The target is a ComF family protein from Bacillota.

Target sequence: MDGIIQYIFPNEKYDEINKLKFQAYIKDNHIYFVEYDEVISSVIKYAKYTRHPASFVQIGHEMGVILKDMCVSADNVIYVPMHVKDQAKRGFNQSLILARKISECTGIPICHKALKKNKKTRHQASLSATLRARNLAGAFVADDRYTAGRSFILVDDIYTTGTTLNQCKKVLLEKMAQSVLFATITKRII

Starting binder sequence: SRRRRRLRRLFRLVQRLIRRAQALKERLGSDADISIDAVISREGDDISLDITIDINGNIRHFSLS

Predicted structure:
Amino acid sequence: MDGIIQYIFPNEKYDEINKLKFQAYIKDNHIYFVEYDEVISSVIKYAKYTRHPASFVQIGHEMGVILKDMCVSADNVIYVPMHVKDQAKRGFNQSLILARKISECTGIPICHKALKKNKKTRHQASLSATLRARNLAGAFVADDRYTAGRSFILVDDIYTTGTTLNQCKKVLLEKMAQSVLFATITKRII
Amino acid sequence: SRRRRRLRRLFRLVQRLIRRAQALKERLGSDADISIDAVISREGDDISLDITIDINGNIRHFSLS
Repeated sequence: MDGIIQYIFPNEKYDEINKLKFQAYIKDNHIYFVEYDEVISSVIKYAKYTRHPASFVQIGHEMGVILKDMCVSADNVIYVPMHVKDQAKRGFNQSLILARKISECTGIPICHKALKKNKKTRHQASLSATLRARNLAGAFVADDRYTAGRSFILVDDIYTTGTTLNQCKKVLLEKMAQSVLFATITKRII
Repeated sequence: SRRRRRLRRLFRLVQRLIRRAQALKERLGSDADISIDAVISREGDDISLDITIDINGNIRHFSLS
């Protein structure tokens, strides 16, 4: 583990990731890998706010190894898409980084065209609860040319309320996906 | 490897339990609240499985090592 970290990030010592215990937590059609706590929360927050995507490469590798070793199967790996504007602001899509590593470890190919972001969520403080709900409900589009009869691993960084992941699953199933397995770093229980 | 084979067997067991729970939930309709939570834990070469089954608030716990 330490040797792989040093090779990928030669001058970076990210001891917090080494403290993470990667297991397989399974609930329904969802696998997550790290129990939610202060350590994983700070790792994710640091990587996002400092624009340090390499942390997600390391985490994605750990997730991918476990999925490979369990022989999890699917036709494709997919990820929660990010609006182009949001990706430009952050500089990366962490879910795509995780998905790439999972695909690399498992041999399951990524499909970039099955699921896309349709709308930008508005950030205006004056948005009503109704407008926020409608905005999210229409946010994703699935394409039956890439979804019909197929099983998917759908990747995101954190499961919270499940609203985003379940909206993605809904449009995939409406386009005749056979099954959708969620894969996330962690699950925040509130 | 032996470790990998155990991980695969335990995951397949969990998948079977979840499918059976989903099938039962479909037969019983909205009156059934069935959930399965599983953890496959790795401590070096040791692999264990902990399962919690909740049927309408009645909780049972199972462990395999």

All structures here are computed, and every change in binding is a model's prediction rather than a measurement.

## Mutant 1: I18V and R42F

In the binder's helix, Ile18 rests against target Asp28. On the binder's strand, Arg42 hydrogen-bonds to target Phe22 and Gln23 and lies against Ile66. With I18V and R42F applied, predicted binding goes up, and this mutant becomes the parent sequence.

Val18 still touches Asp28. Phe42 keeps the backbone bond to Gln23 and packs against Phe22, Gln23 and Ile66, while binder Ile36 gains backbone hydrogen bonding to Asp28. An aromatic ring may suit this partly nonpolar patch, but neither edit can be credited alone.

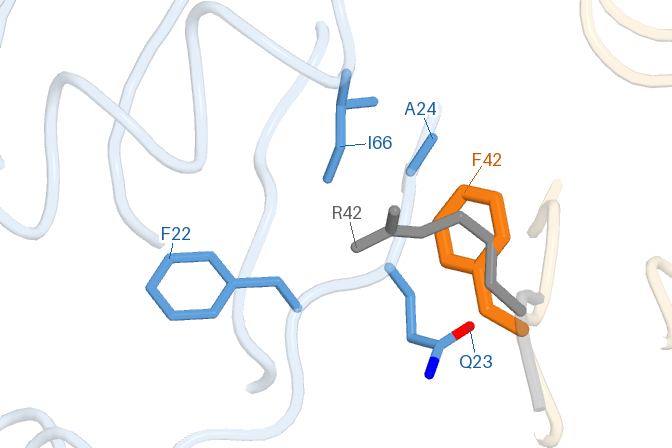
R42F beside target Phe22, Gln23, Ala24 and Ile66, with the old side chain gray, the new one orange and target residues blue. In every panel, a dashed line is a polar contact in that particular model; only those that persist from model to model count as bonds in the text.

## Mutant 2: F11W

Binder Phe11 reaches from the helix to target Ile26, Ile31, Met70 and Val72. The F11W change seems to help predicted binding, so it joins the parent sequence.

Trp11 gives up Ile31 but reaches Leu181 and keeps the other partners. Binder Ala38 now touches Ile26, while Phe42 leaves Phe22. The larger ring probably fills this hydrophobic pocket more completely.

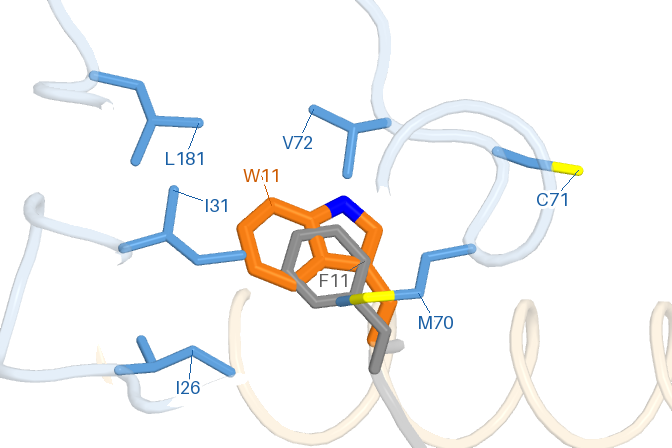
F11W among target Ile26, Ile31, Met70, Val72 and Leu181.

## Mutant 3: F42A

Binder Phe42 touches target Gln23 and Ile66 and bonds to Gln23 through its backbone. For F42A, the prediction is binding about level with the parent sequence, which stays in place.

Ala42 makes no lasting contact, but binder Ser41 hydrogen-bonds to Gln23 and binder Arg3 forms a salt bridge with Asp69. The ring appears dispensable, perhaps because these contacts compensate.

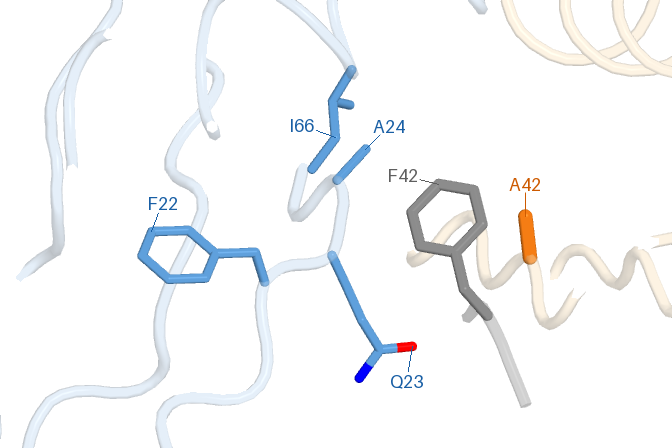
F42A near target Phe22, Gln23 and Ile66.

## Mutant 4: L7M and R8A

In the binder's helix, Leu7 lies against target Asp69 and Met70, and Arg8 against Cys71. For this binder, L7M with R8A is predicted to be neutral, and neither is kept.

Met7 and Ala8 touch the same partners. Arg8 had no salt bridge to lose, which may explain why its charge is expendable here.

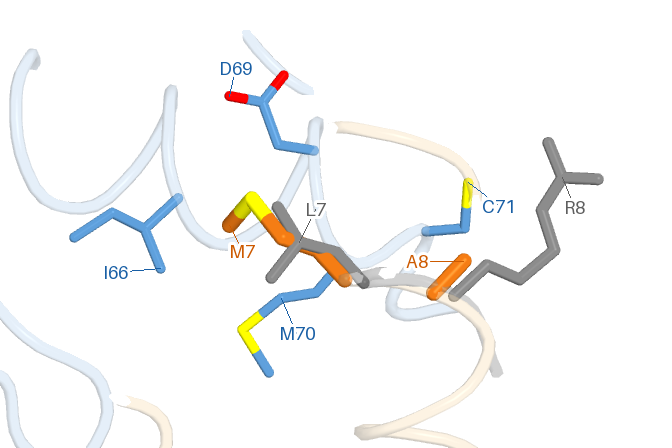
L7M and R8A beside target Asp69, Met70 and Cys71.

## Mutant 5: L7M

Here the only edit is at binder Leu7, which touches target Asp69 and Met70. If L7M is applied alone, binding is expected to stay flat, so Leu7 remains.

Met7 preserves that packing, and binder Arg3 pairs with Asp69. Leucine and methionine, both nonpolar and similar in size, seem interchangeable here.

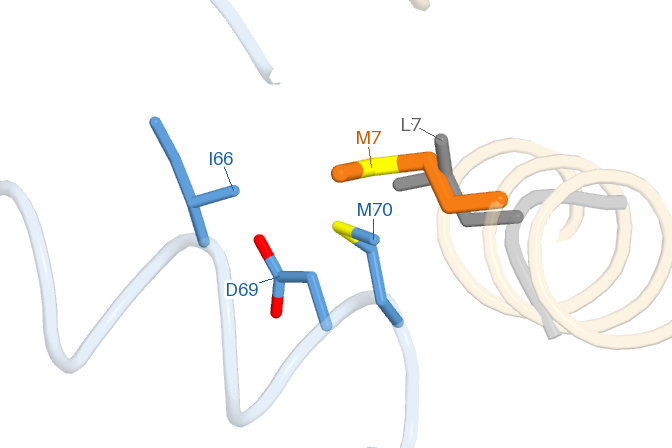
L7M near target Ile66, Asp69 and Met70.

## Mutant 6: L7M and I36V

Binder Leu7 contacts target Asp69 and Met70, while Ile36, on the strand, hydrogen-bonds through its backbone to Asp28. Together, L7M and I36V seem to do nothing to predicted binding, and the parent sequence stands.

Both positions keep their contacts, while binder Arg3 gains Asp69 and Arg4 gains Cys71. Valine, like isoleucine, is β-branched and favors strands, so it plausibly holds the backbone in place.

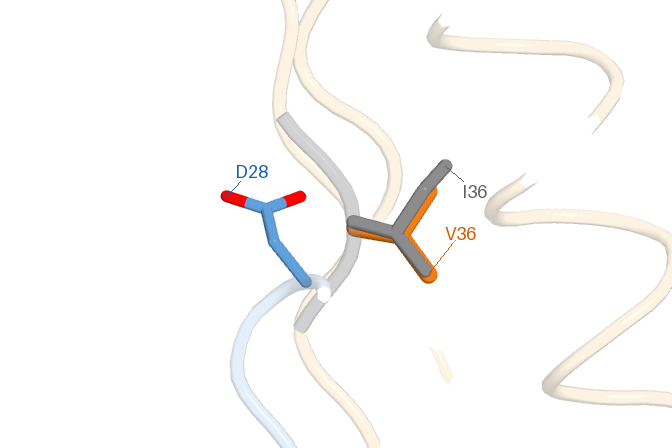
I36V beside target Asp28.

## Mutant 7: S35T and D37E

On the binder's strand, Ser35 grazes target Lys27 and Asp28, and Asp37 forms a salt bridge with Lys27. With S35T and D37E, computed binding is essentially unchanged, and neither edit carries forward.

Thr35 and Glu37 both lie against Lys27, but the salt bridge disappears. Either it contributes little or the added packing offsets its loss.

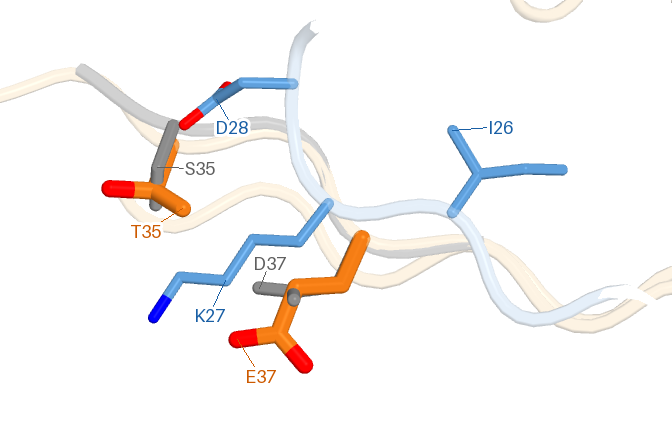
S35T and D37E near target Ile26, Lys27 and Asp28.

## Mutant 8: R8A and I34A

Binder Arg8 rests on target Cys71, and Ile34, on the strand, only brushes Asp28. For this binder, R8A with I34A severely hinders predicted binding, and the pair is dropped.

The model cannot place this mutant with confidence, so there are no new contacts to read. Since R8A was tolerated in mutant 4, suspicion falls on I34A. Ile34 may support the binder's own fold, though it is not tested alone.

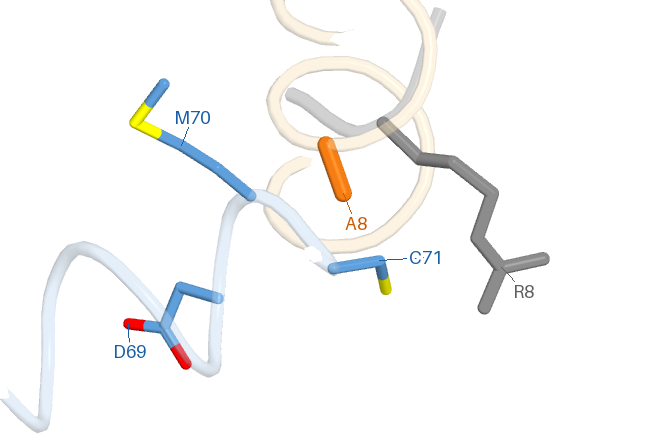
R8A near target Asp69, Met70 and Cys71, with the mutant laid onto the parent's pose.

## Mutant 9: S35T

Binder Ser35 makes only glancing contact with target Lys27 and Asp28. With S35T alone, predicted binding stays about flat, so Ser35 remains.

Thr35 just grazes Asp28, and binder Arg4 picks up Cys71. An extra methyl group probably matters little at so peripheral a position.

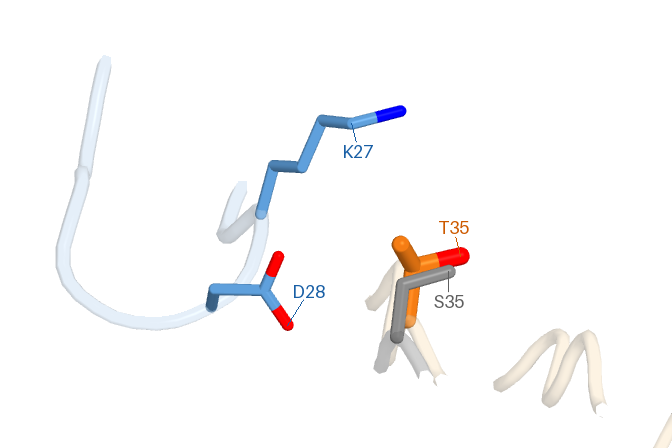
S35T beside target Lys27 and Asp28.

## Mutant 10: W11V and A38Y

Binder Trp11 sits among target Ile26, Met70, Val72 and Leu181. Ala38, on the strand, touches Ile26 and pairs with its backbone. The W11V and A38Y changes seem to hurt predicted binding badly, and both are discarded.

Val11 reaches only Met70, while Tyr38 keeps its hold on Ile26 and binder Ile40 gains Met70. Binder Val14 loses Ile26, Val18 loses Asp28, and Ile36 no longer pairs with Asp28's backbone. An underfilled pocket, a crowded strand or both could be responsible.

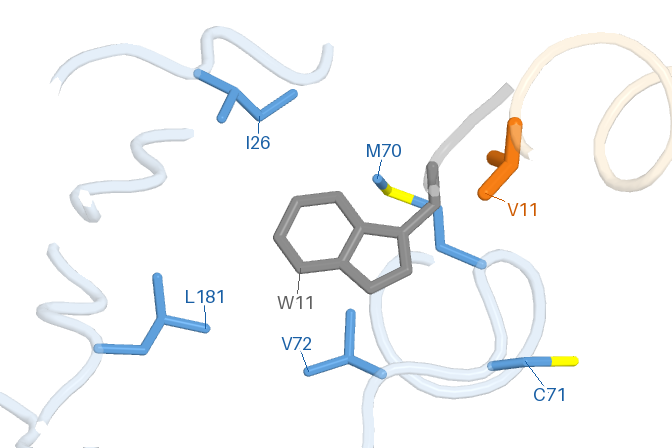
W11V among target Ile26, Met70, Val72 and Leu181.

## Mutant 11: A38L

Binder Ala38 meets target Ile26 through both packing and a backbone hydrogen bond. For A38L, predicted binding is far weaker than for the parent sequence, which is retained.

Leu38 keeps these contacts and binder Arg3 gains Asp69, but Trp11 loses Ile26 and Ile36 loses its bonding to Asp28. The branched side chain may crowd the space around Ile26 and displace its neighbors.

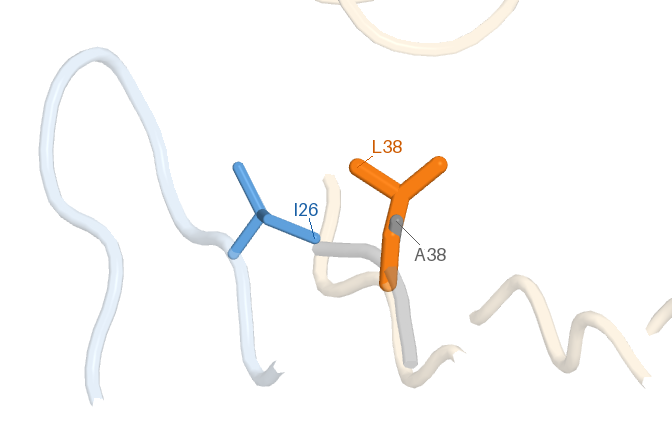
A38L against target Ile26.

## Mutant 12: I36K and S41H

On the binder's strand, Ile36 hydrogen-bonds to target Asp28, and Ser41 lightly touches Gln23. For this binder, I36K with S41H is predicted to hinder binding greatly, and neither is adopted.

No reliable bound arrangement emerges. Replacing a nonpolar, strand-favoring residue with charged lysine could unsettle the strand, but histidine's contribution cannot be separated out.

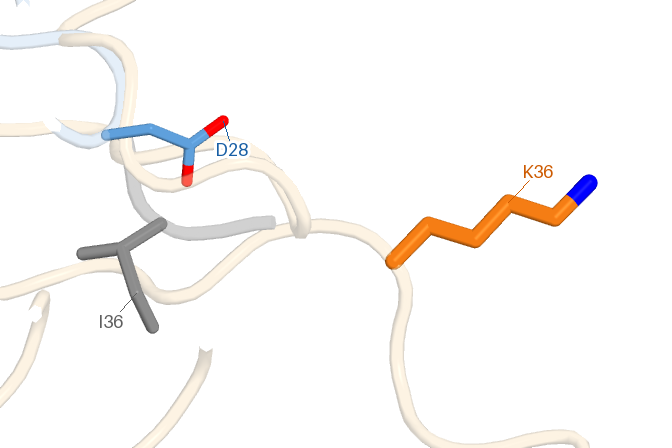
I36K beside target Asp28, with the mutant laid onto the parent's pose.

## Mutant 13: A38M

Binder Ala38 again starts with its methyl group and backbone against target Ile26. If A38M is applied, binding is expected to stay about level, so Ala38 remains.

Met38 keeps those contacts, and binder Ser35 hydrogen-bonds to Lys27. Yet Trp11 loses Ile26 and Ile36 loses Asp28, just as with leucine, so these losses do not explain the differing outcomes. Flexible, unbranched methionine may simply fit with less strain.

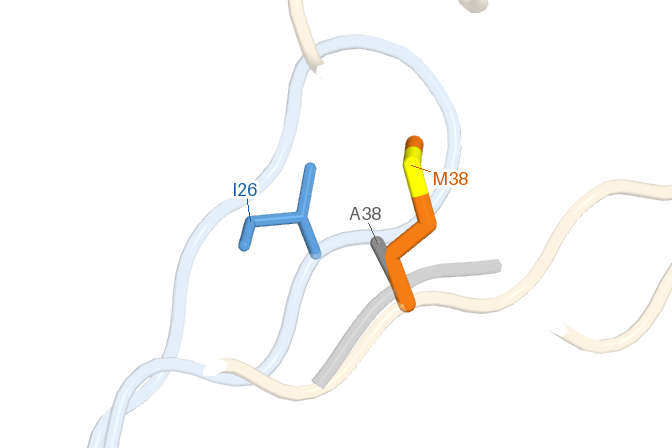
A38M against target Ile26.

## Mutant 14: W11N

Binder Trp11 packs against target Ile26, Met70, Val72 and Leu181. The W11N change seems to hurt predicted binding sharply, and the parent sequence keeps tryptophan.

Asn11 touches only Met70, hydrogen-bonding to its backbone, and binder Ala38 and Ile40 stop packing against Ile26. A small polar side chain apparently cannot replace a large ring's hydrophobic contact.

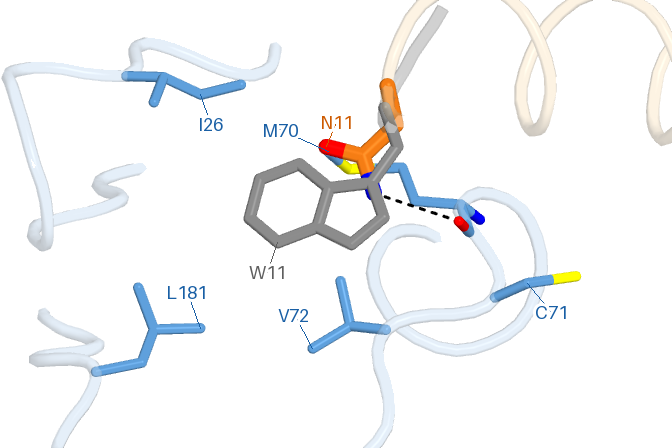
W11N among target Ile26, Met70, Val72 and Leu181.

## Mutant 15: A38W

Binder Ala38 lies against target Ile26, backbone paired to backbone. With A38W, computed binding falls far below that of the parent sequence, and the edit is set aside.

Trp38 keeps the Ile26 contacts and binder Ser35 bonds to Lys27, but Ile36 loses Asp28. Methionine caused that loss too, so the likelier problem is a rigid ring that cannot bend out of the way.

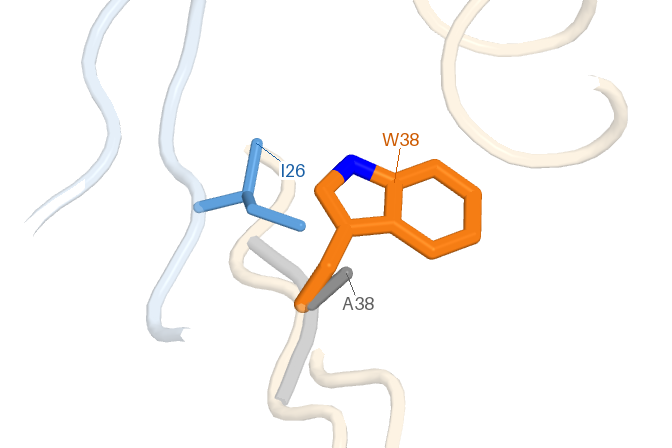
A38W against target Ile26.

## Mutant 16: I36A and I40L

Binder Ile36 hydrogen-bonds to target Asp28, while Ile40 pairs with the backbone of Ala24 and touches Ile26. For this binder, I36A with I40L hinders predicted binding, and neither is kept.

Ala36 loses its bonding and only grazes Ile26, Lys27 and Asp28. Leu40 keeps its contacts and adds packing against Ala24 and Met70, while binder Trp11 gains Ile31 and Arg3 gains Asp69. Both edits remove β-branching, so a looser strand is plausible, though neither is isolated.

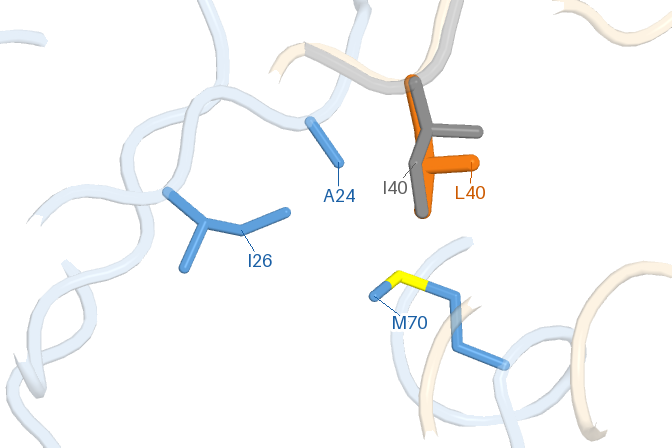
I40L among target Ala24, Ile26 and Met70.

## What this target wants

The best design by prediction is mutant 2, which carries F11W, I18V and R42F.

Final binder sequence: SRRRRRLRRLWRLVQRLVRRAQALKERLGSDADISIDAVISFEGDDISLDITIDINGNIRHFSLS

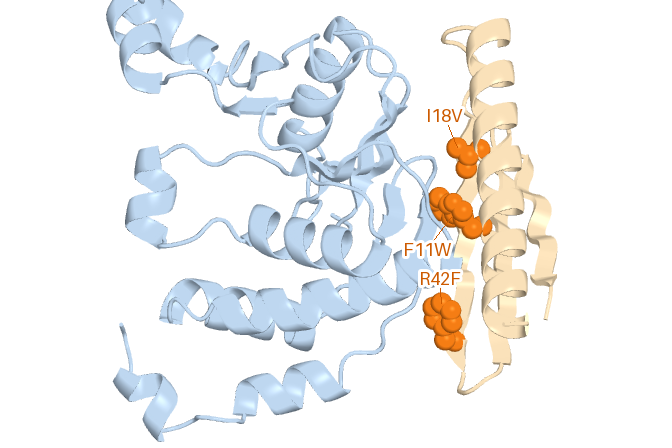
The final complex, with the target pale blue, the binder pale orange and side chains that differ from the start as orange spheres.

The predictions favor a large aromatic residue at binder position 11, with tryptophan the best tried, against target Ile26, Met70, Val72 and Leu181. They also favor a strand whose positions 36, 38, 40 and 42 bond through their backbones to target Asp28, Ile26, Ala24 and Gln23. Alanine or flexible methionine suits position 38. Isoleucine or valine suits 36, and isoleucine is the safer choice at 34 and 40, though that evidence comes from paired edits.

Binder positions 7, 8, 35, 37 and 42 tolerate the substitutions tried in the neutral mutants. The predictions argue against a small polar residue at 11, leucine or a bulky ring at 38 and, less certainly, stripping β-branched residues from the strand.